Antibody variants against prostaglandin E synthase 2

The target was the glutaredoxin domain of human prostaglandin E synthase 2: SAAQLSLSSRLQLTLYQYKTCPFCSKVRAFLDFHALPYQVVEVNPVRRAEIKFSSYRKVPILVAQEGESSQQLNDSSVIISALKTYLVSGQPLEEIITYYPAMK

The starting antibody Fv, numbered sequentially along each chain, was: VH: QVQLVQSGAEVKKPGSSVKVSCKASGGKFSTHIISWVRQAPGQGLEYLGEVYSHDGDTNYNKKFKGRVTITADKSTSTAYMELSSLRSEDTAVYYCARSNNIVREYGIDLKYWGQGTMVTVSS VL: DVVMTQSPLSLPVTLGQPASISCRSSQSLLNSFGNILLNWFQQRPGQSPRRLIYKASDRSSGVPDRFSGSGSGTDFTLKISRVEAEDVGVYYCMQSLKSPYTFGQGTKLEIK

A model of the two together, with the target as the first chain:
Amino acid sequence: SAAQLSLSSRLQLTLYQYKTCPFCSKVRAFLDFHALPYQVVEVNPVRRAEIKFSSYRKVPILVAQEGESSQQLNDSSVIISALKTYLVSGQPLEEIITYYPAMK
Amino acid sequence: QVQLVQSGAEVKKPGSSVKVSCKASGGKFSTHIISWVRQAPGQGLEYLGEVYSHDGDTNYNKKFKGRVTITADKSTSTAYMELSSLRSEDTAVYYCARSNNIVREYGIDLKYWGQGTMVTVSS
Amino acid sequence: DVVMTQSPLSLPVTLGQPASISCRSSQSLLNSFGNILLNWFQQRPGQSPRRLIYKASDRSSGVPDRFSGSGSGTDFTLKISRVEAEDVGVYYCMQSLKSPYTFGQGTKLEIK
């Protein structure tokens, strides 16, 4: 919808992934279905230097920028649930995250 | 809201060292980058370096390489900047600042600033 | 190091009139994600710097809409559409593309 297109334009998304990982594929499919633009960072599975900033050591990791807010979303199910809630409710993502289990 | 509170003013002799603290509150310290910037009296802003609070990784302005050490203590949500071999030209207000971005490609944006710490180096 | 050059360094302005500050970088500030890594700061007398603009044109929360940033590549501008007394201070651009991050020399805005 036009409202969902407006909401999607507010997000700058970066997905840290392994291309062949099924959980990462699930996130990409969700993002593609909802036309949420995103950048991909392929993580080296041995060194994992690309996710050095994160105490959560698995992929997928989605970092979402909305205005001045920057939020790290961990785990494919949590990523999808939080983004779905964002698209339905229109609430700021930083508020939505407070209603989910702590992300580590 | 994010607050950065710095330690108090210092008067130092040439050749000595100073260590300035920056305690962060409001927000998740472990996911942030703490930067240090100084300003000599009547002069502009000069970047010293930063520390990634998560793992303690640092980058320093090469102008200060060998003299500056920046650290983070996650247990106290405090970053530190130590400058050694002080000279009179190191007299400045030293600021800590925090960026809100956790992805380097979004940039260091220095959204939050401490109140500043005056360091005076005189004989 | 990326050199940041501001002009003018001193900017006396009549209250209510527009002001424009230029910042030029020695290299493009556009990164591979498409972000322009240029920030503007205001430092009022006796205060810490305050971020006004990030990503060249995005206004920080709480900054009045009379402040705007623009530019691409290496040439950037901060504009104040109508200068108010509270705008007195020094304005700095800063690049955050390449470490060490660097500031322009500052532009001192005064009411004449």
């Amino acid at each position: 919808s036009a409202a969902q297109l407006s909401l999607s334009s507010r997000l700058q998304l970066t997905l840290y992934q392994y291309k062949t990982c099924p959980f990462c594929s699930k996130v990409r499919a969700f993002l593609d279905f909802h036309a949420l633009p995103y950048q991909v960072v392929e993580v080296n599975p041995v060194r994992r230097a690309e996710i050095k900033f994160s105490s959560y050591r698995k992929v997928p990791i989605l970092v979402a920028q909305e205005g001045e807010s920057s939020q790290q979303l961990n785990d494919s199910s949590v990523i999808i649930s939080a983004l779905k809630t964002y698209l339905v409710s229109g609430q700021p993502l930083e508020e939505i995250i407070t209603y989910y289990p702590a992300m580590k | 809201q994010v607050q950065l509170v710095q330690s108090g003013a210092e008067v130092k002799k040439p050749g000595s060292s100073v260590k300035v603290s920056c305690k962060a509150s409001g927000g998740k310290f472990s996911t942030h980058i703490i930067s240090w910037v100084r300003q000599a009296p009547g002069q502009g802003l000069e970047y010293l370096g930063e520390v990634y609070s998560h793992d303690g990784d640092t980058n320093y302005n090469k102008k200060f390489k060998g003299r500056v050490t920046i650290t983070a203590d996650k247990s106290t949500s405090t970053a530190y900047m130590e400058l050694s071999s002080l000279r009179s030209e190191d007299t400045a207000v030293y600021y800590c600042a925090r960026s809100n971005n956790i992805v380097r490609e979004y940039g260091i944006d220095l959204k939050y600033w401490g109140q500043g710490t005056m360091v005076t180096v005189s004989s | 190091d990326v050199v940041m050059t501001q002009s003018p360094l001193s900017l006396p302005v009549t209250l209510g009139q527009p002001a424009s500050i230029s910042c030029r970088s020695s290299q493009s500030l556009l990164n591979s994600f498409g972000n322009i890594l240029l920030n503007w700061f205001q430092q009022r007398p006796g205060q810490s710097p305050r971020r006004l603009i990030y990503k060249a044109s995005d206004r920080s929360s709480g900054v009045p809409d009379r402040f705007s940033g623009s530019g691409s590549g290496t040439d950037f501008t901060l504009k104040i559409s109508r200068v108010e007394a509270e705008d007195v201070g020094v304005y700095y651009c800063m690049q955050s593309l390449k470490s060490p991050y660097t500031f322009g020399q500052g532009t001192k805005l005064e009411i004449k």

Every structure and binding outcome here was a prediction from a modelled interface, and none was measured.

The first design carried heavy H54F, in CDR-H2, and its predicted affinity did not depart from that of the starting antibody, our baseline. The histidine had hydrogen-bonded to the backbone of target K52 and rested against target F53, S54 and S55. Phenylalanine gave up the bond but lay along that whole loop, including target K52. The extra packing may have offset the lost bond, and the mutation was not kept.

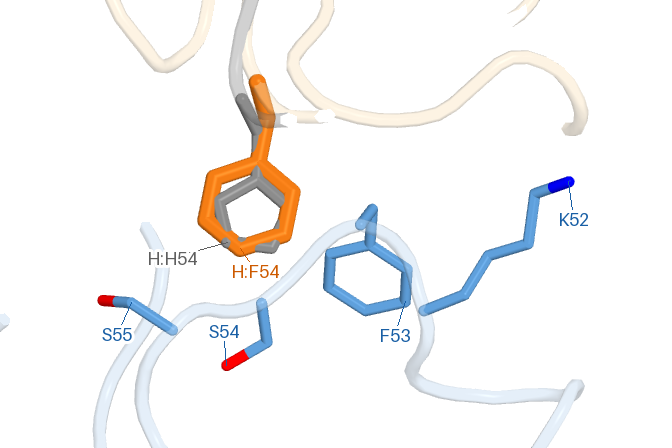
Heavy H54F is shown beside target K52, F53, S54 and S55, with the old side chain gray, the new one orange and the target residues blue. Here and below, any dashes link polar atoms that lie close in one sampled model; some don't hold up in repeat predictions, and the text doesn't count them.

The next change was light N35H, in CDR-L1, and the modelled hold on the target was looser. The asparagine had made a hydrogen bond to target Q12. A bulkier ring might not reproduce that geometry, but the variant could not be placed reliably on the target, so its contacts were unknown. Asparagine stayed.

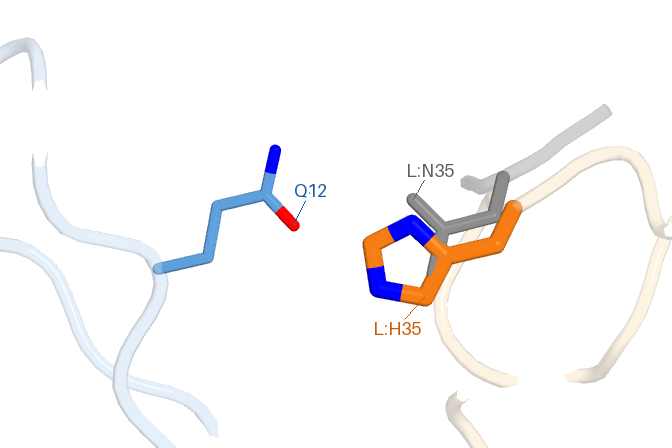
Light N35H is shown with target Q12.

With light Y54N, a framework mutation, the predicted interaction was undermined. The tyrosine had hydrogen-bonded to the backbone of target G67 while leaning on target E68. Asparagine was plausibly too short to do both jobs, although there was again no trustworthy structure to check this against. The baseline kept its tyrosine.

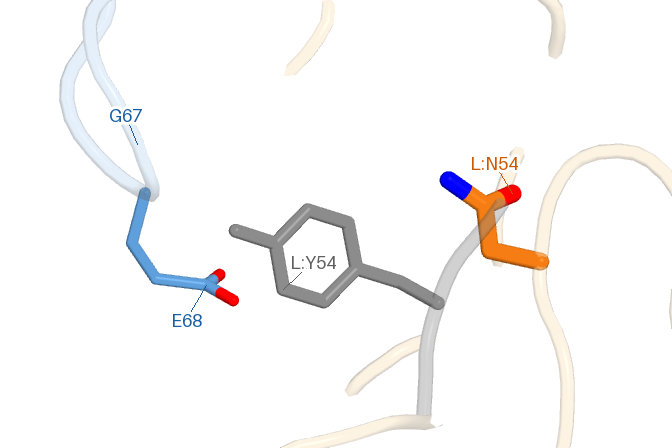
Light Y54N is shown with target G67 and E68.

Heavy H54L, heavy N100D and light F33L came together, and the model said they left the interface about as strong as before. Heavy L54 lay against target F53 and S54. In CDR-H3, heavy D100 lost the asparagine's hydrogen bond to the backbone of target E68, while light L33 still reached target T14 but no longer Q39. A level result like this could have hidden gains and losses that cancelled. The set was not carried forward.

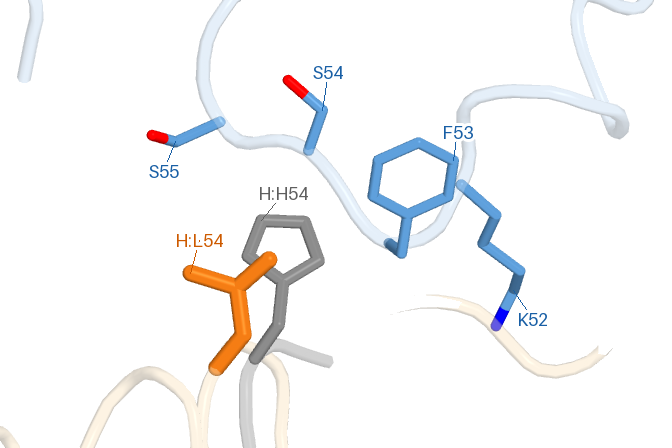
Heavy H54L is shown with target K52, F53, S54 and S55.

Heavy H54L, placed alone in the baseline, seemed favorable to predicted binding. Leucine kept the histidine's packing against target F53, S54 and S55, though the backbone hydrogen bond to target K52 went, as did the salt bridge from heavy D55 to that lysine. Nearby, heavy V103 met target F53, and heavy I102 moved from target V63 toward S70 and Q71. Since phenylalanine had brought no gain, leucine's shape probably mattered as well as its hydrophobicity. This design became the baseline.

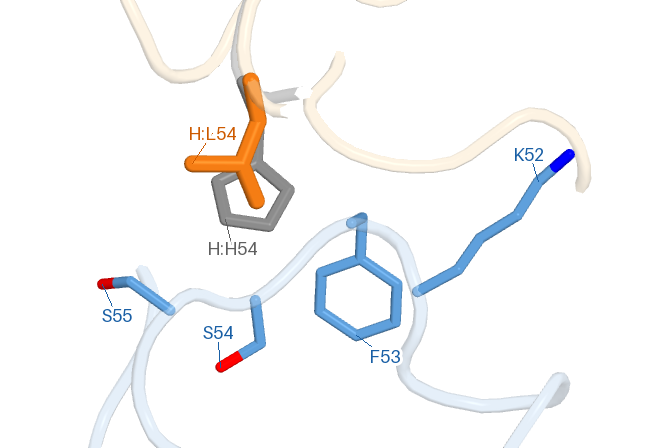
Heavy H54L is shown against the target loop from K52 to S55.

Versus that baseline, the design with heavy T31N, N100K and Y106F was predicted to be an equally good binder. Heavy N31, in CDR-H1, found the backbone of target F53, where threonine had made no lasting contact. Heavy K100 touched target E68 without the former backbone hydrogen bond. Heavy F106, in CDR-H3, shed the tyrosine's hydrogen bonds and sat against target T14, V63 and Q65. The separate effects could not be untangled, and the baseline stood.

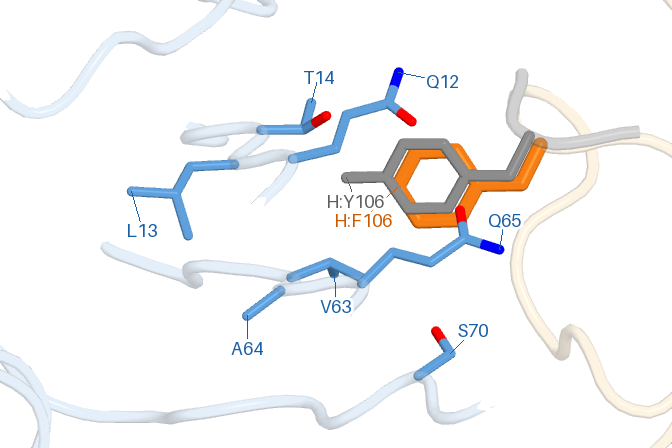
Heavy Y106F is shown with target residues including Q12, T14, V63 and Q65.

For heavy N100D alone, predicted affinity declined slightly. The hydrogen bond to the backbone of target E68 disappeared, and the aspartate only grazed target S70. Aspartate lacks asparagine's hydrogen-bond donor and brought a negative charge near a target glutamate, either of which could have explained the small loss. Asparagine was retained.

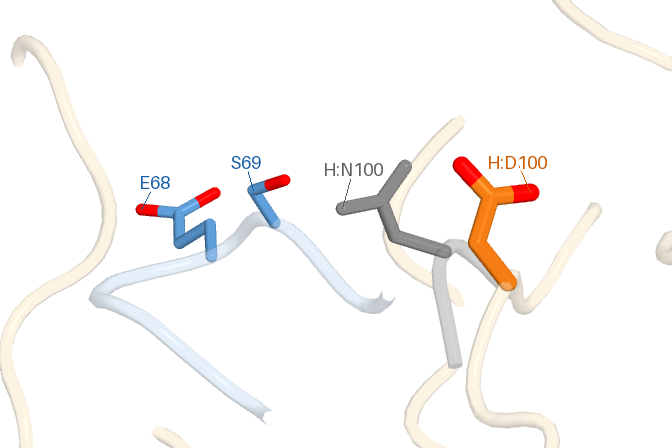
Heavy N100D is shown with target E68 and S69.

Then came heavy Y52W, heavy K111R and light N35Y, and the computed hold was neither tighter nor looser. In CDR-H3, heavy R111 kept the lysine's salt bridge to target E68 and added packing and a backbone hydrogen bond there. Light Y35 preserved the hydrogen bond to target Q12 and also pressed against it. Heavy W52, however, lost the tyrosine's contact with target K52 and scarcely reached target F53. These shifts may have balanced out, and the set was dropped.

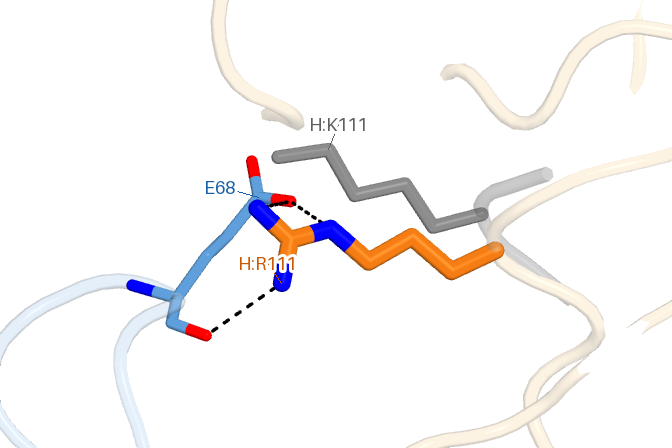
Heavy K111R is shown with target E68.

With heavy L54S, I102H and Y106S, the modelled interaction was undermined. Heavy S54 only brushed the loop that leucine had covered. Heavy S106 hydrogen-bonded to target Q65 but lost the ring's packing on target Q12, V63 and Q65. Heavy H102 kept the isoleucine's neighbors and added hydrogen bonds to target S70 and Q72. Shrinking large side chains to serine was the likeliest cost, though no mutation was isolated. None was kept.

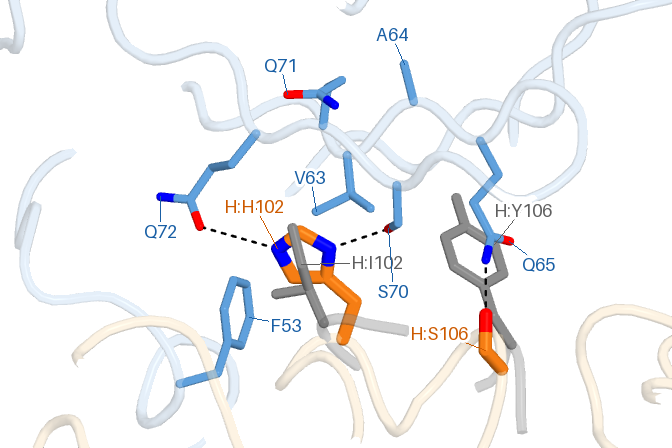
Heavy I102H and Y106S are shown with target residues including F53, V63, Q65, S70 and Q72.

Heavy I102F, the model said, left the strength of the interface intact. Isoleucine had touched target F53, S70, Q71 and Q72, and the ring reached target V63 while letting go of Q71. Elsewhere, heavy Y106 lost its hydrogen bonds to the target backbone and light N35 lost its bond to target Q12, perhaps offsetting any benefit from the larger side chain. The baseline did not change.

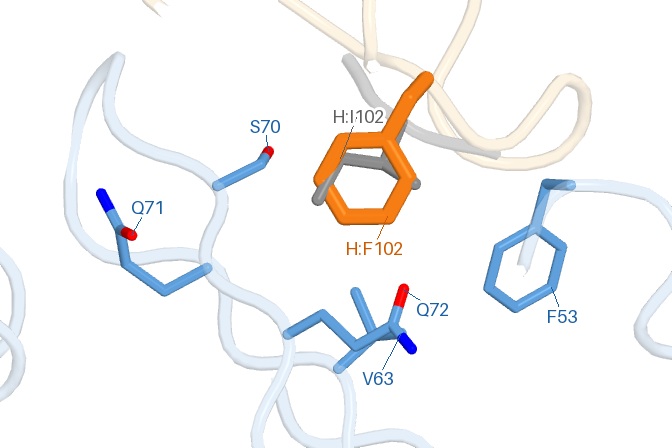
Heavy I102F is shown with target F53, V63, S70, Q71 and Q72.

Heavy I102F, Y106F and K111R, placed together in the baseline, appeared favorable to computed binding. Heavy F102 added target V63 while keeping all the isoleucine's partners. Heavy F106 gave up the tyrosine's hydrogen bonds and packed against target T14, V63 and Q65, and heavy R111 added close contact to the salt bridge with target E68. Both rings now met target V63, which suggested a shared nonpolar patch over the target's strands. The gain belonged to the combination, and it became the baseline.

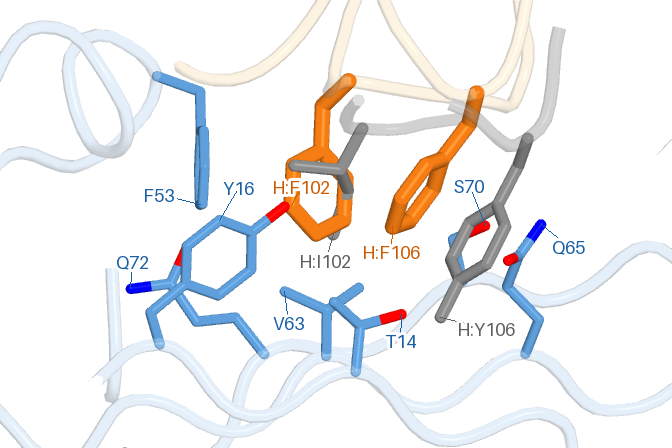
Heavy Y106F and I102F are shown with target residues including T14, F53, V63, Q65 and Q72.

Against this baseline, the design with heavy T31D, heavy F106Y and light N31S was expected to be the weaker binder. Heavy D31 lost the threonine's contact with target K104, and light position 31 had no stable partner before or after. Heavy Y106 regained hydrogen bonds to target T14 and the backbone of target V63. Burying a hydroxyl means stripping away its water, a cost those bonds may not have repaid, but the contacts did not single out a cause. The design was set aside.

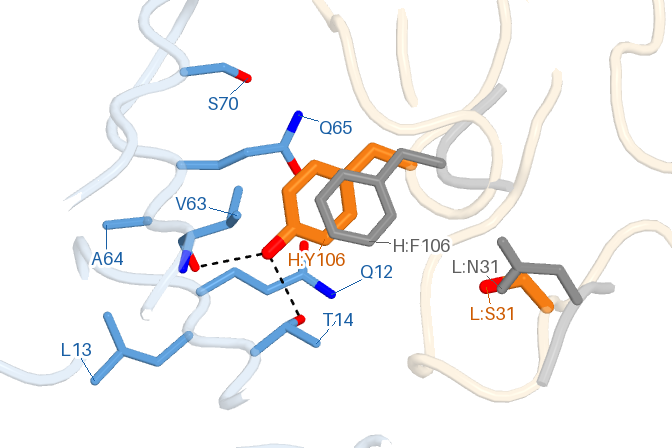
Heavy F106Y and light N31S are shown with target residues including Q12, T14, V63 and Q65.

For heavy F102I, predicted affinity declined from the baseline. Isoleucine still touched target F53, V63 and Q72, but no longer S70 or Q71. This isolated the ring's contribution: it mattered alongside heavy F106 and R111, although it had made no difference alongside tyrosine and lysine. Its value apparently depended on its neighbors, and phenylalanine stayed.

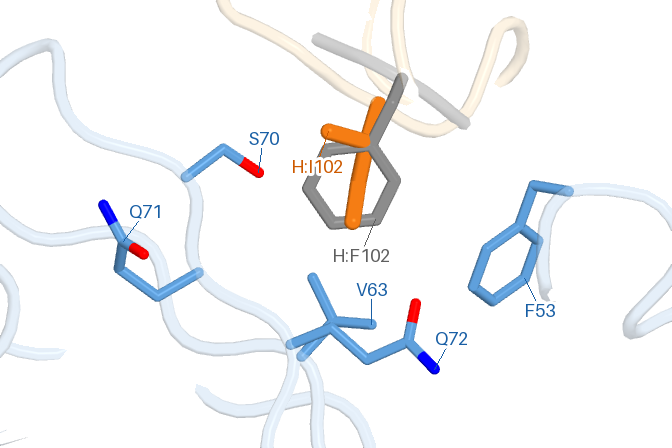
Heavy F102I is shown with target F53, V63, S70, Q71 and Q72.

The next change was light F33N, in CDR-L1, and the predicted hold was slightly looser. Phenylalanine had spread across target T14, Q39 and V41. Asparagine retained only target Q39, including a hydrogen bond made through the antibody's own backbone. Reduced coverage of the strands probably accounted for the small cost, and the ring was kept.

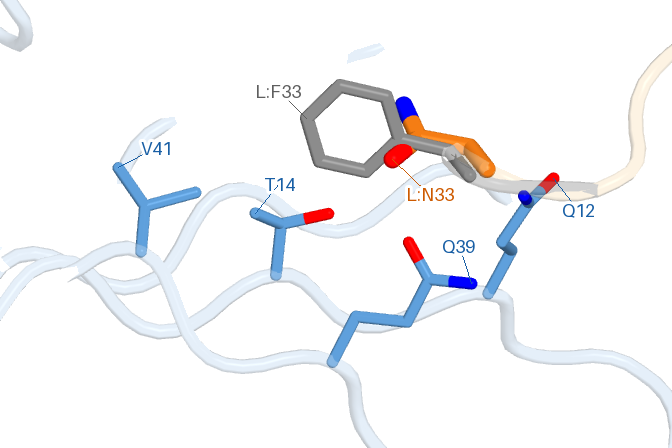
Light F33N is shown with target Q12, T14, Q39 and V41.

With light S60H, in CDR-L2, the computed strength of the interaction was undisturbed. Serine had hardly reached target E68, whereas histidine lay against it and formed a hydrogen bond. Meanwhile heavy N100 lost its bond to the backbone of that same glutamate, so one partner may simply have replaced another. The mutation was not adopted.

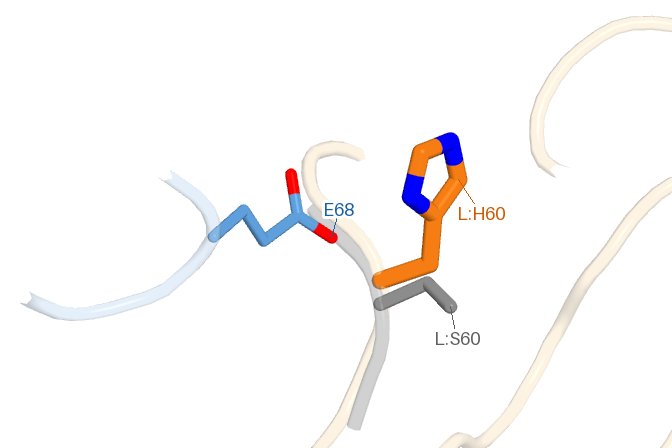
Light S60H is shown with target E68.

Heavy T31D on its own, the model said, strengthened the interface slightly. Both threonine and aspartate rested against target K104, so the contacts did not explain the gain. Attraction between opposite charges was plausible, though no salt bridge appeared. The result also suggested that the earlier loss with heavy F106Y and light N31S had involved one or both of those mutations. This design became the baseline.

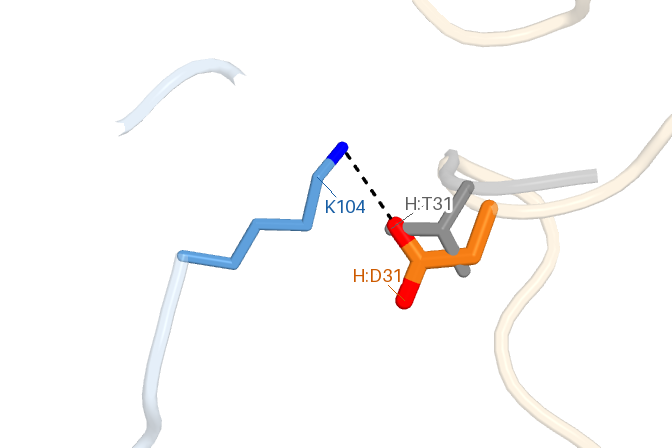
Heavy T31D is shown with target K104.

Heavy V103L, placed in the baseline's CDR-H3, seemed highly unfavorable to predicted binding. Valine had sat against target F53, but leucine found no stable contact and the antibody shifted on the target. New contacts formed, including heavy R104 with target E50, while the salt bridge from heavy D55 to target K52 and the hydrogen bonds from heavy N100 and N101 to target E68 and S70 were lost. The site apparently could not accommodate a longer, differently branched side chain. Valine stayed.

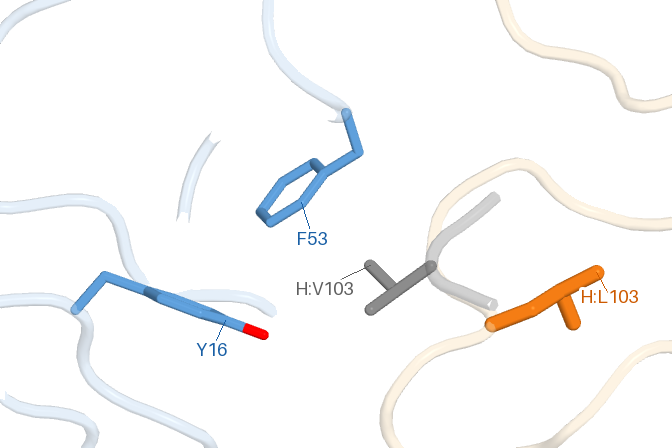
Heavy V103L is shown with target Y16 and F53.

Versus the baseline, the heavy V103W design was predicted to be the weaker binder. Tryptophan kept the contact with target F53 and also reached target K52, yet heavy N100 and N101 again lost their hydrogen bonds to target E68 and S70. As with leucine, extra bulk seemed to disturb the rest of the loop, and the mutation was not kept.

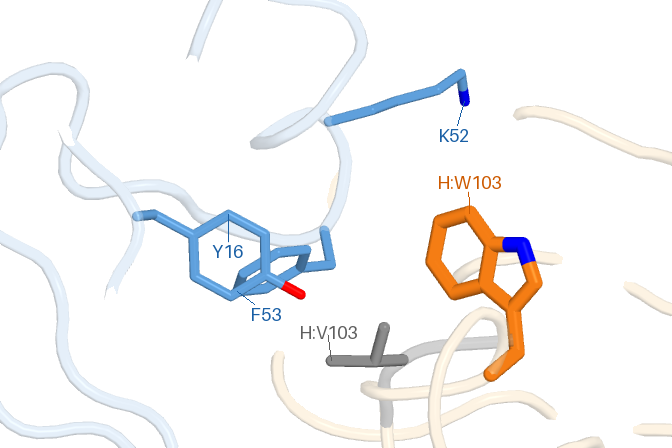
Heavy V103W is shown with target Y16, K52 and F53.

The best design overall therefore carried heavy T31D, H54L, I102F, Y106F and K111R, with the light chain unchanged. It was predicted to bind far better than the start, and its interface was modelled with moderate confidence.

Its sequence was: VH: QVQLVQSGAEVKKPGSSVKVSCKASGGKFSDHIISWVRQAPGQGLEYLGEVYSLDGDTNYNKKFKGRVTITADKSTSTAYMELSSLRSEDTAVYYCARSNNFVREFGIDLRYWGQGTMVTVSS VL: DVVMTQSPLSLPVTLGQPASISCRSSQSLLNSFGNILLNWFQQRPGQSPRRLIYKASDRSSGVPDRFSGSGSGTDFTLKISRVEAEDVGVYYCMQSLKSPYTFGQGTKLEIK

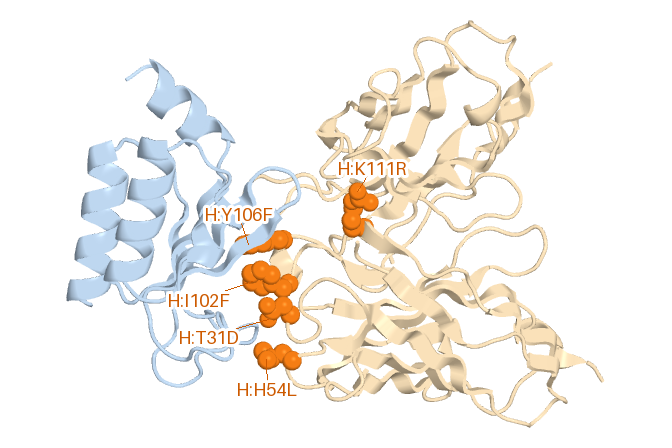
The whole final complex is shown with the target pale blue, the antibody pale orange and the side chains that differ from the start as orange spheres.

So what did this target want from a binder? The predictions favored nonpolar packing over its strands and the loop around target F53. That meant phenylalanines at heavy 102 and 106, both meeting target V63, a leucine at heavy 54 and a compact valine at heavy 103. A phenylalanine at light 33, covering target T14, Q39 and V41, helped more modestly.

Around that core, the predictions favored polar anchors. Target E68 was held by heavy R111, light R51, the ring of light Y54, the backbone of light S61 and a neutral amide at heavy 100, although arginine at heavy 111, like phenylalanine at heavy 106, was only introduced in combinations. Target Q12 had hydrogen-bond partners in light N35 and K55, and aspartates at heavy 55 and 31 faced target K52 and K104.

The predictions argued most strongly against enlarging heavy 103. They also disfavored histidine at light 35, asparagine at light 54 and the combination that put serines at heavy 54 and 106, with a milder penalty for aspartate at heavy 100. An added hydrogen bond was no guarantee of better predicted binding, and the favored designs were those whose nonpolar side chains fitted the target together.